Mutations in a minibinder against CbiX

The target was the cobalamin biosynthesis protein CbiX from Gammaproteobacteria.

Target sequence: MKSNAMILAAHGSRLKSSNEEVAQLAAKLSQQLKQRFAQVEPAFLELSPPSIEDAIDNCVAAGHQQITVVPYFLAAGRHVKDDVPAIIAQAKQKYPDVDIELTQHLGLSTGLVDAVTGLLDSES

Starting binder sequence: MSRFERLVERFFRIARRVVGDPEARERYMRRLERRFERAKSEGERALYGLLVFEFAQMVSEYERSQ

Predicted starting complex, target first:
Amino acid sequence: MKSNAMILAAHGSRLKSSNEEVAQLAAKLSQQLKQRFAQVEPAFLELSPPSIEDAIDNCVAAGHQQITVVPYFLAAGRHVKDDVPAIIAQAKQKYPDVDIELTQHLGLSTGLVDAVTGLLDSES
Amino acid sequence: MSRFERLVERFFRIARRVVGDPEARERYMRRLERRFERAKSEGERALYGLLVFEFAQMVSEYERSQ
């Protein structure tokens, strides 16, 4: 049975606390999805470690044979359309025996809209 | 249109207007960061965290095009 990891990939920011929020989300997902993923890690395109490339390297070094990269982005800009897929393509070449998958970004999908709307509407 | 969708639309309207002006974009980034830091609910915090990342991406893309 293959060991699976998830990488929650965000853009990153100069504000350390917002990057830490992504790490906390990854930790919550790790607990909630422990039957499906042995590890859930944050990664950032810019401005914060680890980079997406480093997070993939670390997952491979930890022995994971399947890696699912989830782009934590609101909109499909150049990074989502070009930069992240290019990173994944390079990683597939570097690790041909590892199954590296890129999902759709979170975006304004019905799931994200419903989740945030529900939290906002219940704030009273 | 939901409150979330209205906030996101307002964000893009302002961000596009200010991204090319170094002073205005710095003021807007600070506003987003403060709203993230002062968020009263998990939903508000998640929203402004995503908006901070989105604006950082827009600034990066603007600078690459210069």
């Amino acid at each position: 049975m293959k060991s699976n990891a998830m990488i929650l990939a965000a853009h990153g920011s100069r504000l350390k606390s917002s990057n830490e929020e992504v790490a906390q989300l990854a930790a919550k997902l790790s607990q909630q999805l422990k039957q499906r993923f042995a590890q859930v890690e944050p990664a950032f395109l810019e401005l914060s470690p680890p980079s997406i490339e480093d997070a993939i390297d670390n997952c491979v070094a930890a022995g994971h044979q399947q890696i699912t990269v989830v782009p934590y982005f609101l909109a499909a800009g150049r990074h989502v359309k070009d930069d992240v897929p290019a990173i994944i393509a390079q990683a597939k070449q570097k690790y041909p025996d590892v199954d590296i998958e890129l999902t759709q970004h979170l975006g304004l999908s019905t799931g994200l809209v419903d989740a945030v709307t529900g939290l906002l509407d219940s704030e009273s | 249109m939901s409150r979330f969708e209205r906030l996101v639309e307002r964000f893009f309207r302002i961000a596009r207007r200010v991204v090319g002006d170094p002073e205005a974009r710095e003021r807007y980034m600070r506003r987003l960061e403060r709203r993230f830091e002062r968020a009263k609910s998990e939903g508000e915090r998640a929203l402004y965290g995503l908006l901070v990342f989105e604006f950082a991406q827009m600034v990066s893309e603007y600078e690459r095009s210069q």

All structures and binding effects described here came from computation rather than measurement.

The first variant, p.Met29Tyr and p.Phe36Gln in helix 2 with p.Glu61Gln in helix 3, was a far poorer predicted binder than the starting design. It could not be placed reliably on the target. Phe36 had covered target Leu15, Ser17, Ser18 and Glu21, whereas Met29 had grazed target Arg14 and Glu61 had rested against target Arg78. Losing the phenyl ring was a plausible but unisolated cause. The starting design remained the parent sequence.

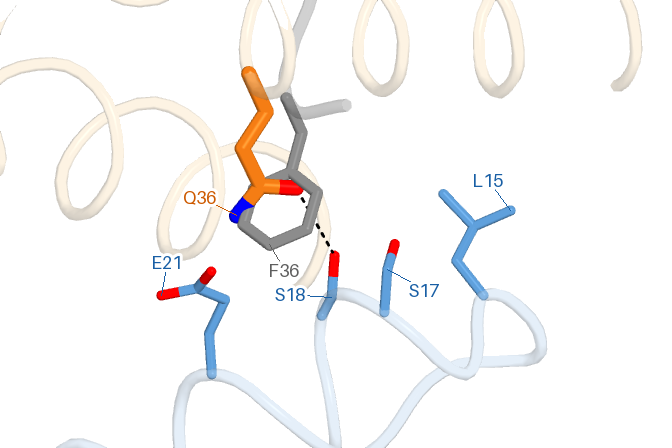
The p.Phe36Gln site, with the old side chain gray, the new one orange, and target Leu15, Ser17, Ser18 and Glu21 blue. In every panel, a dashed line is a polar contact in that particular model; the text counts only contacts that most of the models share.

Combining p.Gly43Glu and p.Phe53Gln in helix 3 gave a better predicted binder, which became the parent sequence. Phe53 had packed into a partly polar site including target Gly12, Ser13, Ser18 and Val22. Gln53 still packed there and added hydrogen bonds to target Ser18, Asn19 and the Gly12 backbone. Glu43 made no lasting contact, so the amide probably mattered more, though neither mutation was tested alone. Elsewhere, binder Phe12 and Glu54 gained packing against target Leu74, while binder Phe4 lost some hydrophobic contacts.

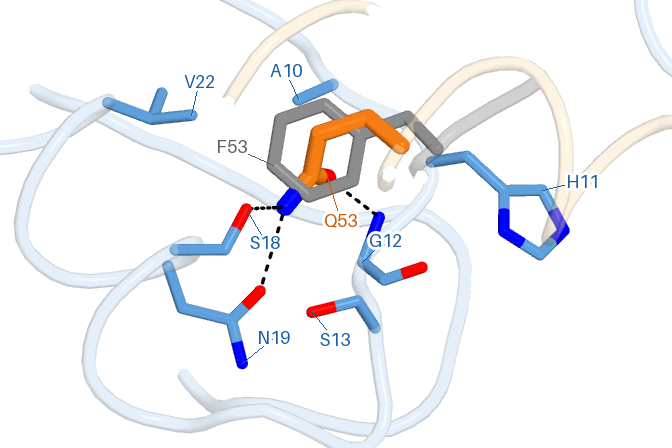
The p.Phe53Gln site among target Gly12, Ser18, Asn19 and Val22.

With p.Leu51Tyr and p.Glu61Asp in helix 3, the variant was a poorer predicted binder. Tyr51 lay against target Leu74, which leucine had hardly reached. In the parent sequence, however, Glu61 bonded to the backbone of target His79 and Val80, and the shorter aspartate bonded only to His79. That loss may have outweighed the added packing.

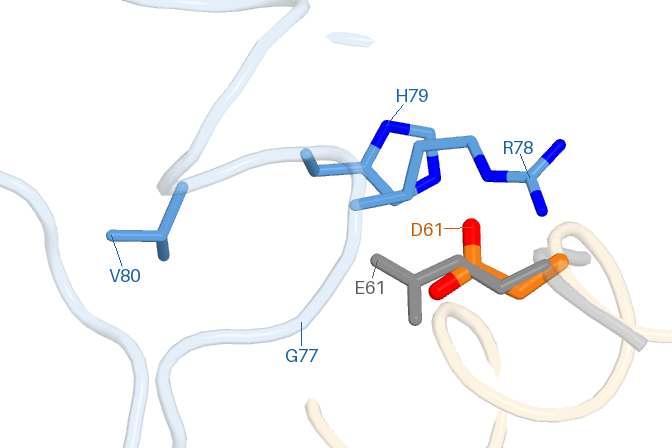
The p.Glu61Asp site beside target Gly77, Arg78, His79 and Val80.

The mutations p.Glu5Trp in helix 1 and p.Ala56Thr and p.Gln57Arg in helix 3 left predicted binding about the same and were not kept. Trp5 found no stable partner, and Thr56 moved into contact with target His11 and Ser13. Arg57 retained target His11 but lost glutamine's contacts with Phe73, Val80 and the Ala75 backbone. Gains and losses may have cancelled.

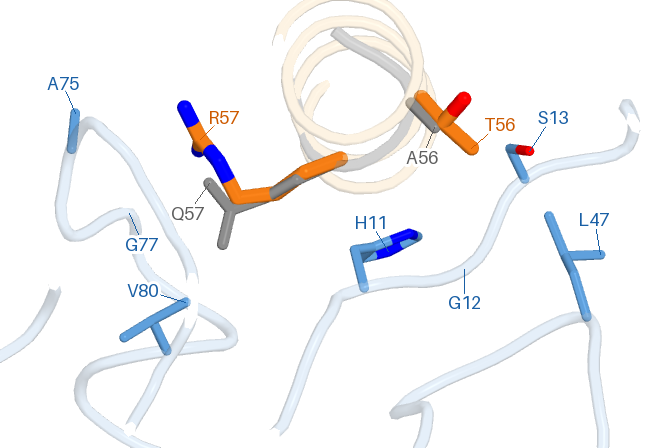
The p.Gln57Arg and p.Ala56Thr sites near target His11, Ser13, Ala75 and Val80.

Next, p.Val8Tyr in helix 1 with p.Gln53Tyr and p.Gln57Leu produced a much poorer predicted binder. No dependable complex emerged. Val8 had sat against target Leu74 and Leu108, where tyrosine may have been too bulky, and the other mutations removed amides that had bonded to the target backbone. Any of these could have contributed.

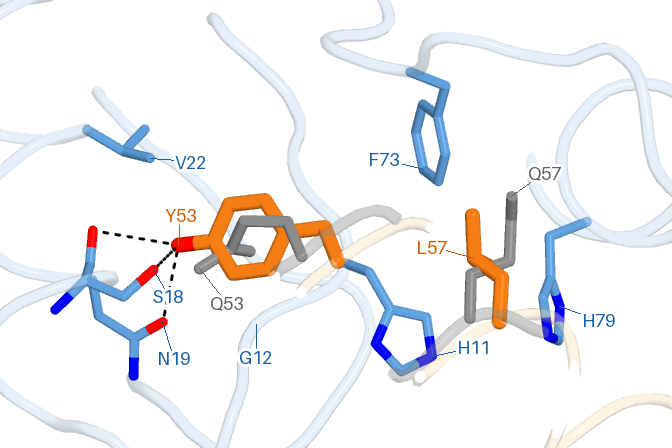
The p.Gln53Tyr and p.Gln57Leu sites with target His11, Gly12, Ser18, Asn19 and Phe73.

A variant carrying p.Phe36Asp, p.Gln53Arg and p.Ser65Pro was a far poorer predicted binder. Its position on the target was uncertain, leaving only the old contacts as a guide. Aspartate replaced an aromatic ring beside the negatively charged target Glu21, arginine probably fitted the Gln53 site badly, and proline may have disturbed the end of helix 3.

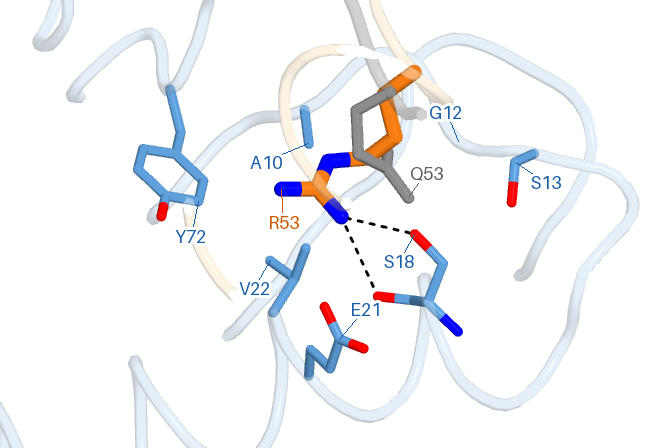
The p.Gln53Arg site with target Gly12, Ser18, Glu21, Val22 and Tyr72.

Together, p.Ala56Ser, p.Glu61Ser and p.Arg64Lys in helix 3 made a better predicted binder and were carried forward. Ser56 settled against target Ser13, which alanine had only brushed. Arg64 had paired with target Asp83, whereas Lys64 formed a salt bridge with target Glu46 and lay along Arg78. Ser61 gave up the glutamate's backbone hydrogen bonds, so those were evidently dispensable in this combination. The contacts did not single out a cause.

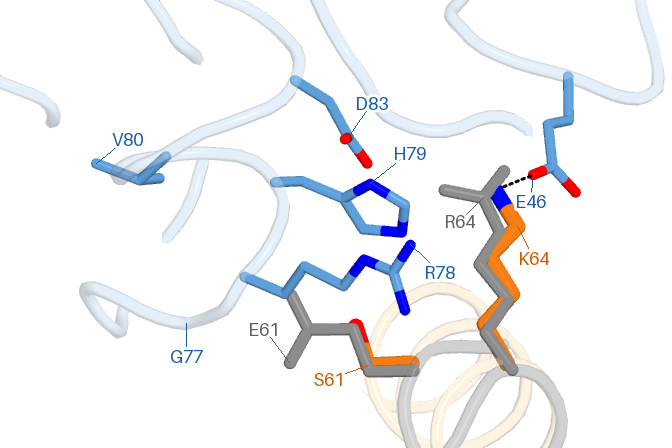
The p.Arg64Lys and p.Glu61Ser sites with target Glu46, Arg78, His79 and Asp83.

Introducing p.Glu33Trp in helix 2 and p.Ser60Leu in helix 3 yielded a much poorer predicted binder. Glu33 had formed a salt bridge with target Arg14, and Ser60 a hydrogen bond with target Glu46. Both replacements found packing partners, but the binder shifted, separating its Glu26 from target Arg14 and its Phe36 from target Leu15. New contacts, including a bridge from binder Glu63 to target Arg14, apparently did not compensate.

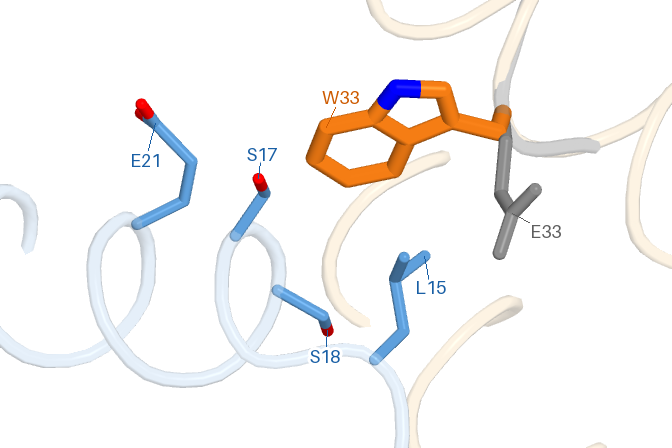
The p.Glu33Trp site near target Leu15, Ser17 and Ser18, with the old binder laid onto the new pose.

The pair p.Met29Trp and p.Gln57Ala gave a better predicted binder, which became the parent sequence. Trp29 packed against target Arg14, which methionine had scarcely touched, and a broad indole ring is a good partner for arginine. Ala57 preserved contact with target His11 and Phe73 despite its size, and its backbone bonded to target His79. Either mutation, or both, could have supplied the gain.

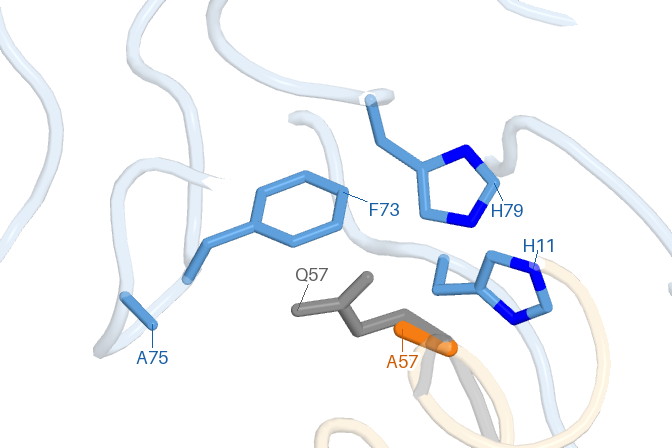
The p.Gln57Ala site with target His11, Phe73, Ala75 and His79.

The variant with p.Arg30Gln in helix 2 and p.Ser61Asp was a comparable predicted binder, and the parent sequence stayed. Gln30 removed a positive charge near target Arg14, while Asp61 exchanged the hydrogen bond that serine now made to target His79 for a salt bridge with Arg78. These seemingly favorable charge changes brought no net benefit.

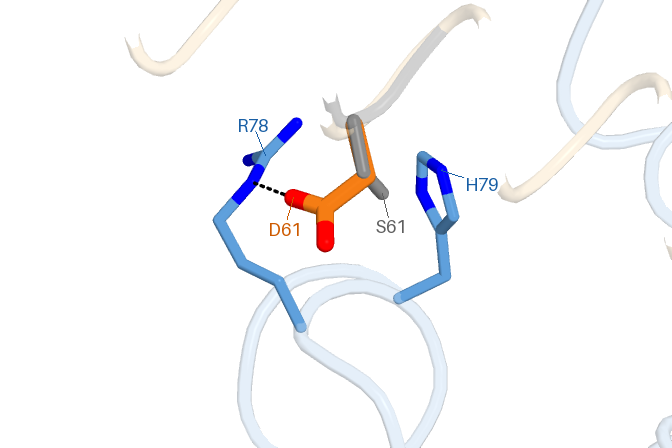
The p.Ser61Asp site beside target Arg78 and His79.

Pairing p.Ser61Asp with p.Lys64Arg made little difference to predicted binding, and neither was retained. Asp61 again bridged to target Arg78, and residue 64 switched from target Glu46 back to Asp83. This suggested that either acidic partner could serve.

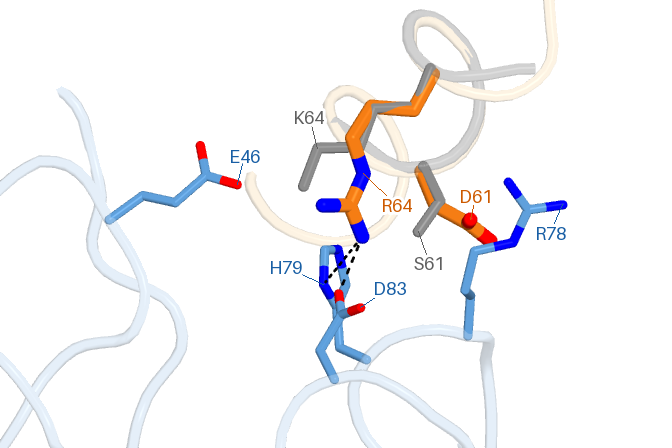
The p.Lys64Arg and p.Ser61Asp sites with target Glu46, Arg78, His79 and Asp83.

Adding p.Trp29Leu along with p.Val52Ile and p.Glu54Asn in helix 3 resulted in a poorer predicted binder. Leu29 still met target Arg14, and Ile52, like valine, met target Ser18. Glu54 had bonded to the backbone of target Leu74 and Ala75; the shorter, neutral asparagine lost the Ala75 bond while gaining packing against Phe73. A looser hold on that loop was one possible explanation.

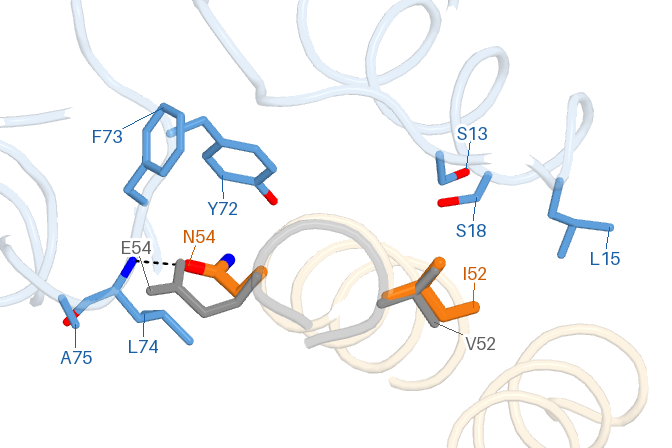
The p.Glu54Asn and p.Val52Ile sites with target Ser18, Phe73, Leu74 and Ala75.

The combination of p.Arg30Gln, p.Glu37Leu and p.Ser61Asp was about as good a predicted binder as the parent sequence and did not replace it. Leu37 in helix 2 reached target Leu15, which glutamate had only skimmed, and Gln30 and Asp61 behaved as before. The extra hydrophobic contact seemed to add little.

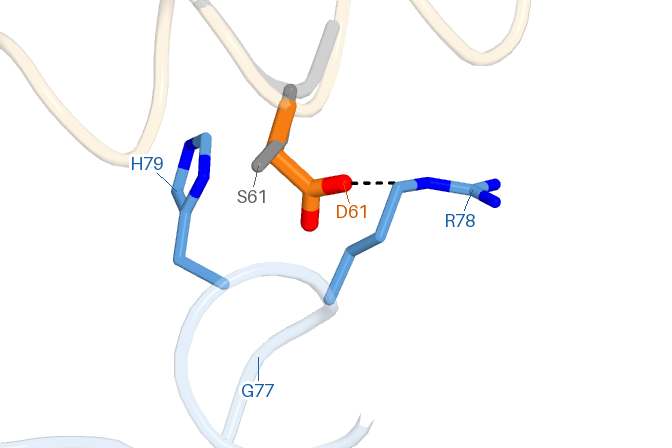
The p.Ser61Asp site near target Gly77, Arg78 and His79.

With p.Trp29Leu and p.Glu42Pro, the design became a poorer predicted binder. Leu29 stayed against target Arg14, but proline, early in helix 3, removed the salt bridge from Glu42 to target Lys28. The lost charge pair, proline's backbone constraints or the smaller side chain at position 29 could have been responsible.

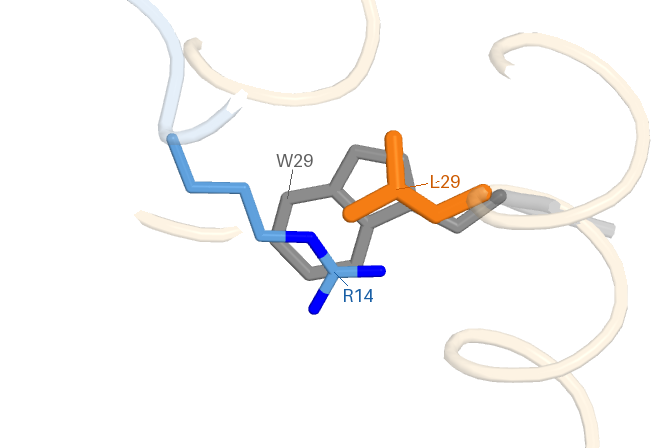
The p.Trp29Leu site against target Arg14.

The mutations p.Phe12Ser in helix 1 and p.Glu26Val in helix 2 made a far poorer predicted binder. Phe12 had covered target Leu74 and Ala75, and Glu26 had paired with target Arg14. Neither replacement held a contact, and new hydrogen bonds from binder Ser56 to target His11 and Gly12 did not rescue the variant. The hydrophobic and electrostatic losses could not be separated.

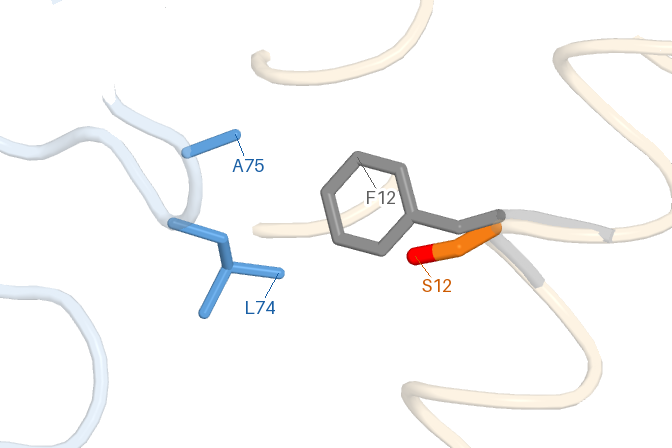
The p.Phe12Ser site beside target Leu74 and Ala75.

A variant combining p.Trp29Leu, p.Glu37Leu and p.Ser61Asp was a similar predicted binder to the parent sequence and was not adopted. Leu29 contacted target Arg14, Leu37 contacted target Leu15, and Asp61 engaged both the side chain and backbone of target Arg78. Leucine was thus tolerated at position 29 here, suggesting that its companions caused the earlier declines, although compensation remained possible.

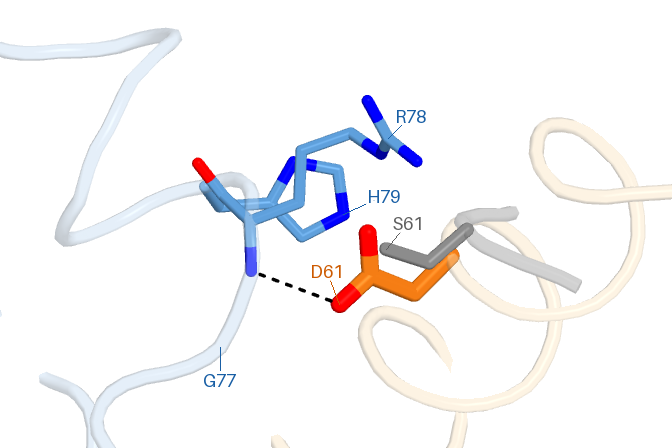
The p.Ser61Asp site with target Gly77, Arg78 and His79.

The best design overall carried p.Met29Trp, p.Gly43Glu, p.Phe53Gln, p.Ala56Ser, p.Gln57Ala, p.Glu61Ser and p.Arg64Lys. It was a far better predicted binder than the start, with a confidently modelled interface.

Final binder sequence: MSRFERLVERFFRIARRVVGDPEARERYWRRLERRFERAKSEEERALYGLLVQEFSAMVSSYEKSQ

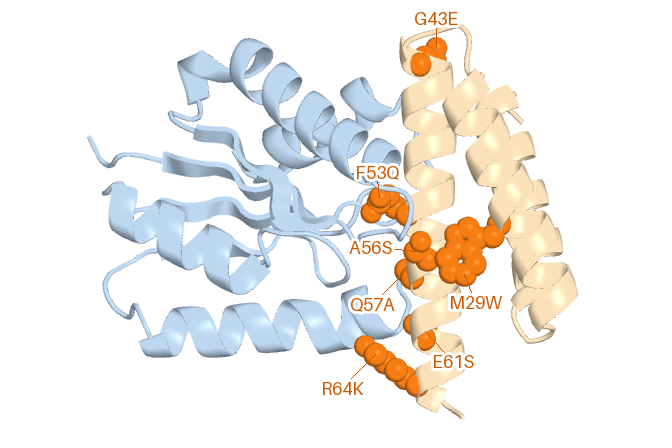
The whole final complex, with the target pale blue, the binder pale orange and side chains that differ from the start as orange spheres.

Although mutations always came in groups, the predictions favored a recognizable pattern. On binder helix 3, this meant glutamine at 53 bonding to target Gly12, Ser18 and Asn19, glutamate at 54 holding the target Leu74 and Ala75 backbone, and small residues at 56, 57 and 60. The helix's ends suited charge pairs, with Glu42 facing target Lys28 and either lysine or arginine at 64, while position 61 accepted serine or aspartate. On helix 2, the predictions favored Glu26, Glu33 and a large nonpolar residue at 29 around target Arg14, with Phe36 over target Leu15. Binder Val8, Phe12 and Leu50 supplied hydrophobic cover around target Leu74. The predictions disfavored combinations that made positions 12 or 36 polar, put tyrosine or arginine at 53, introduced proline into helix 3, or replaced the acids around target Arg14 with hydrophobic side chains.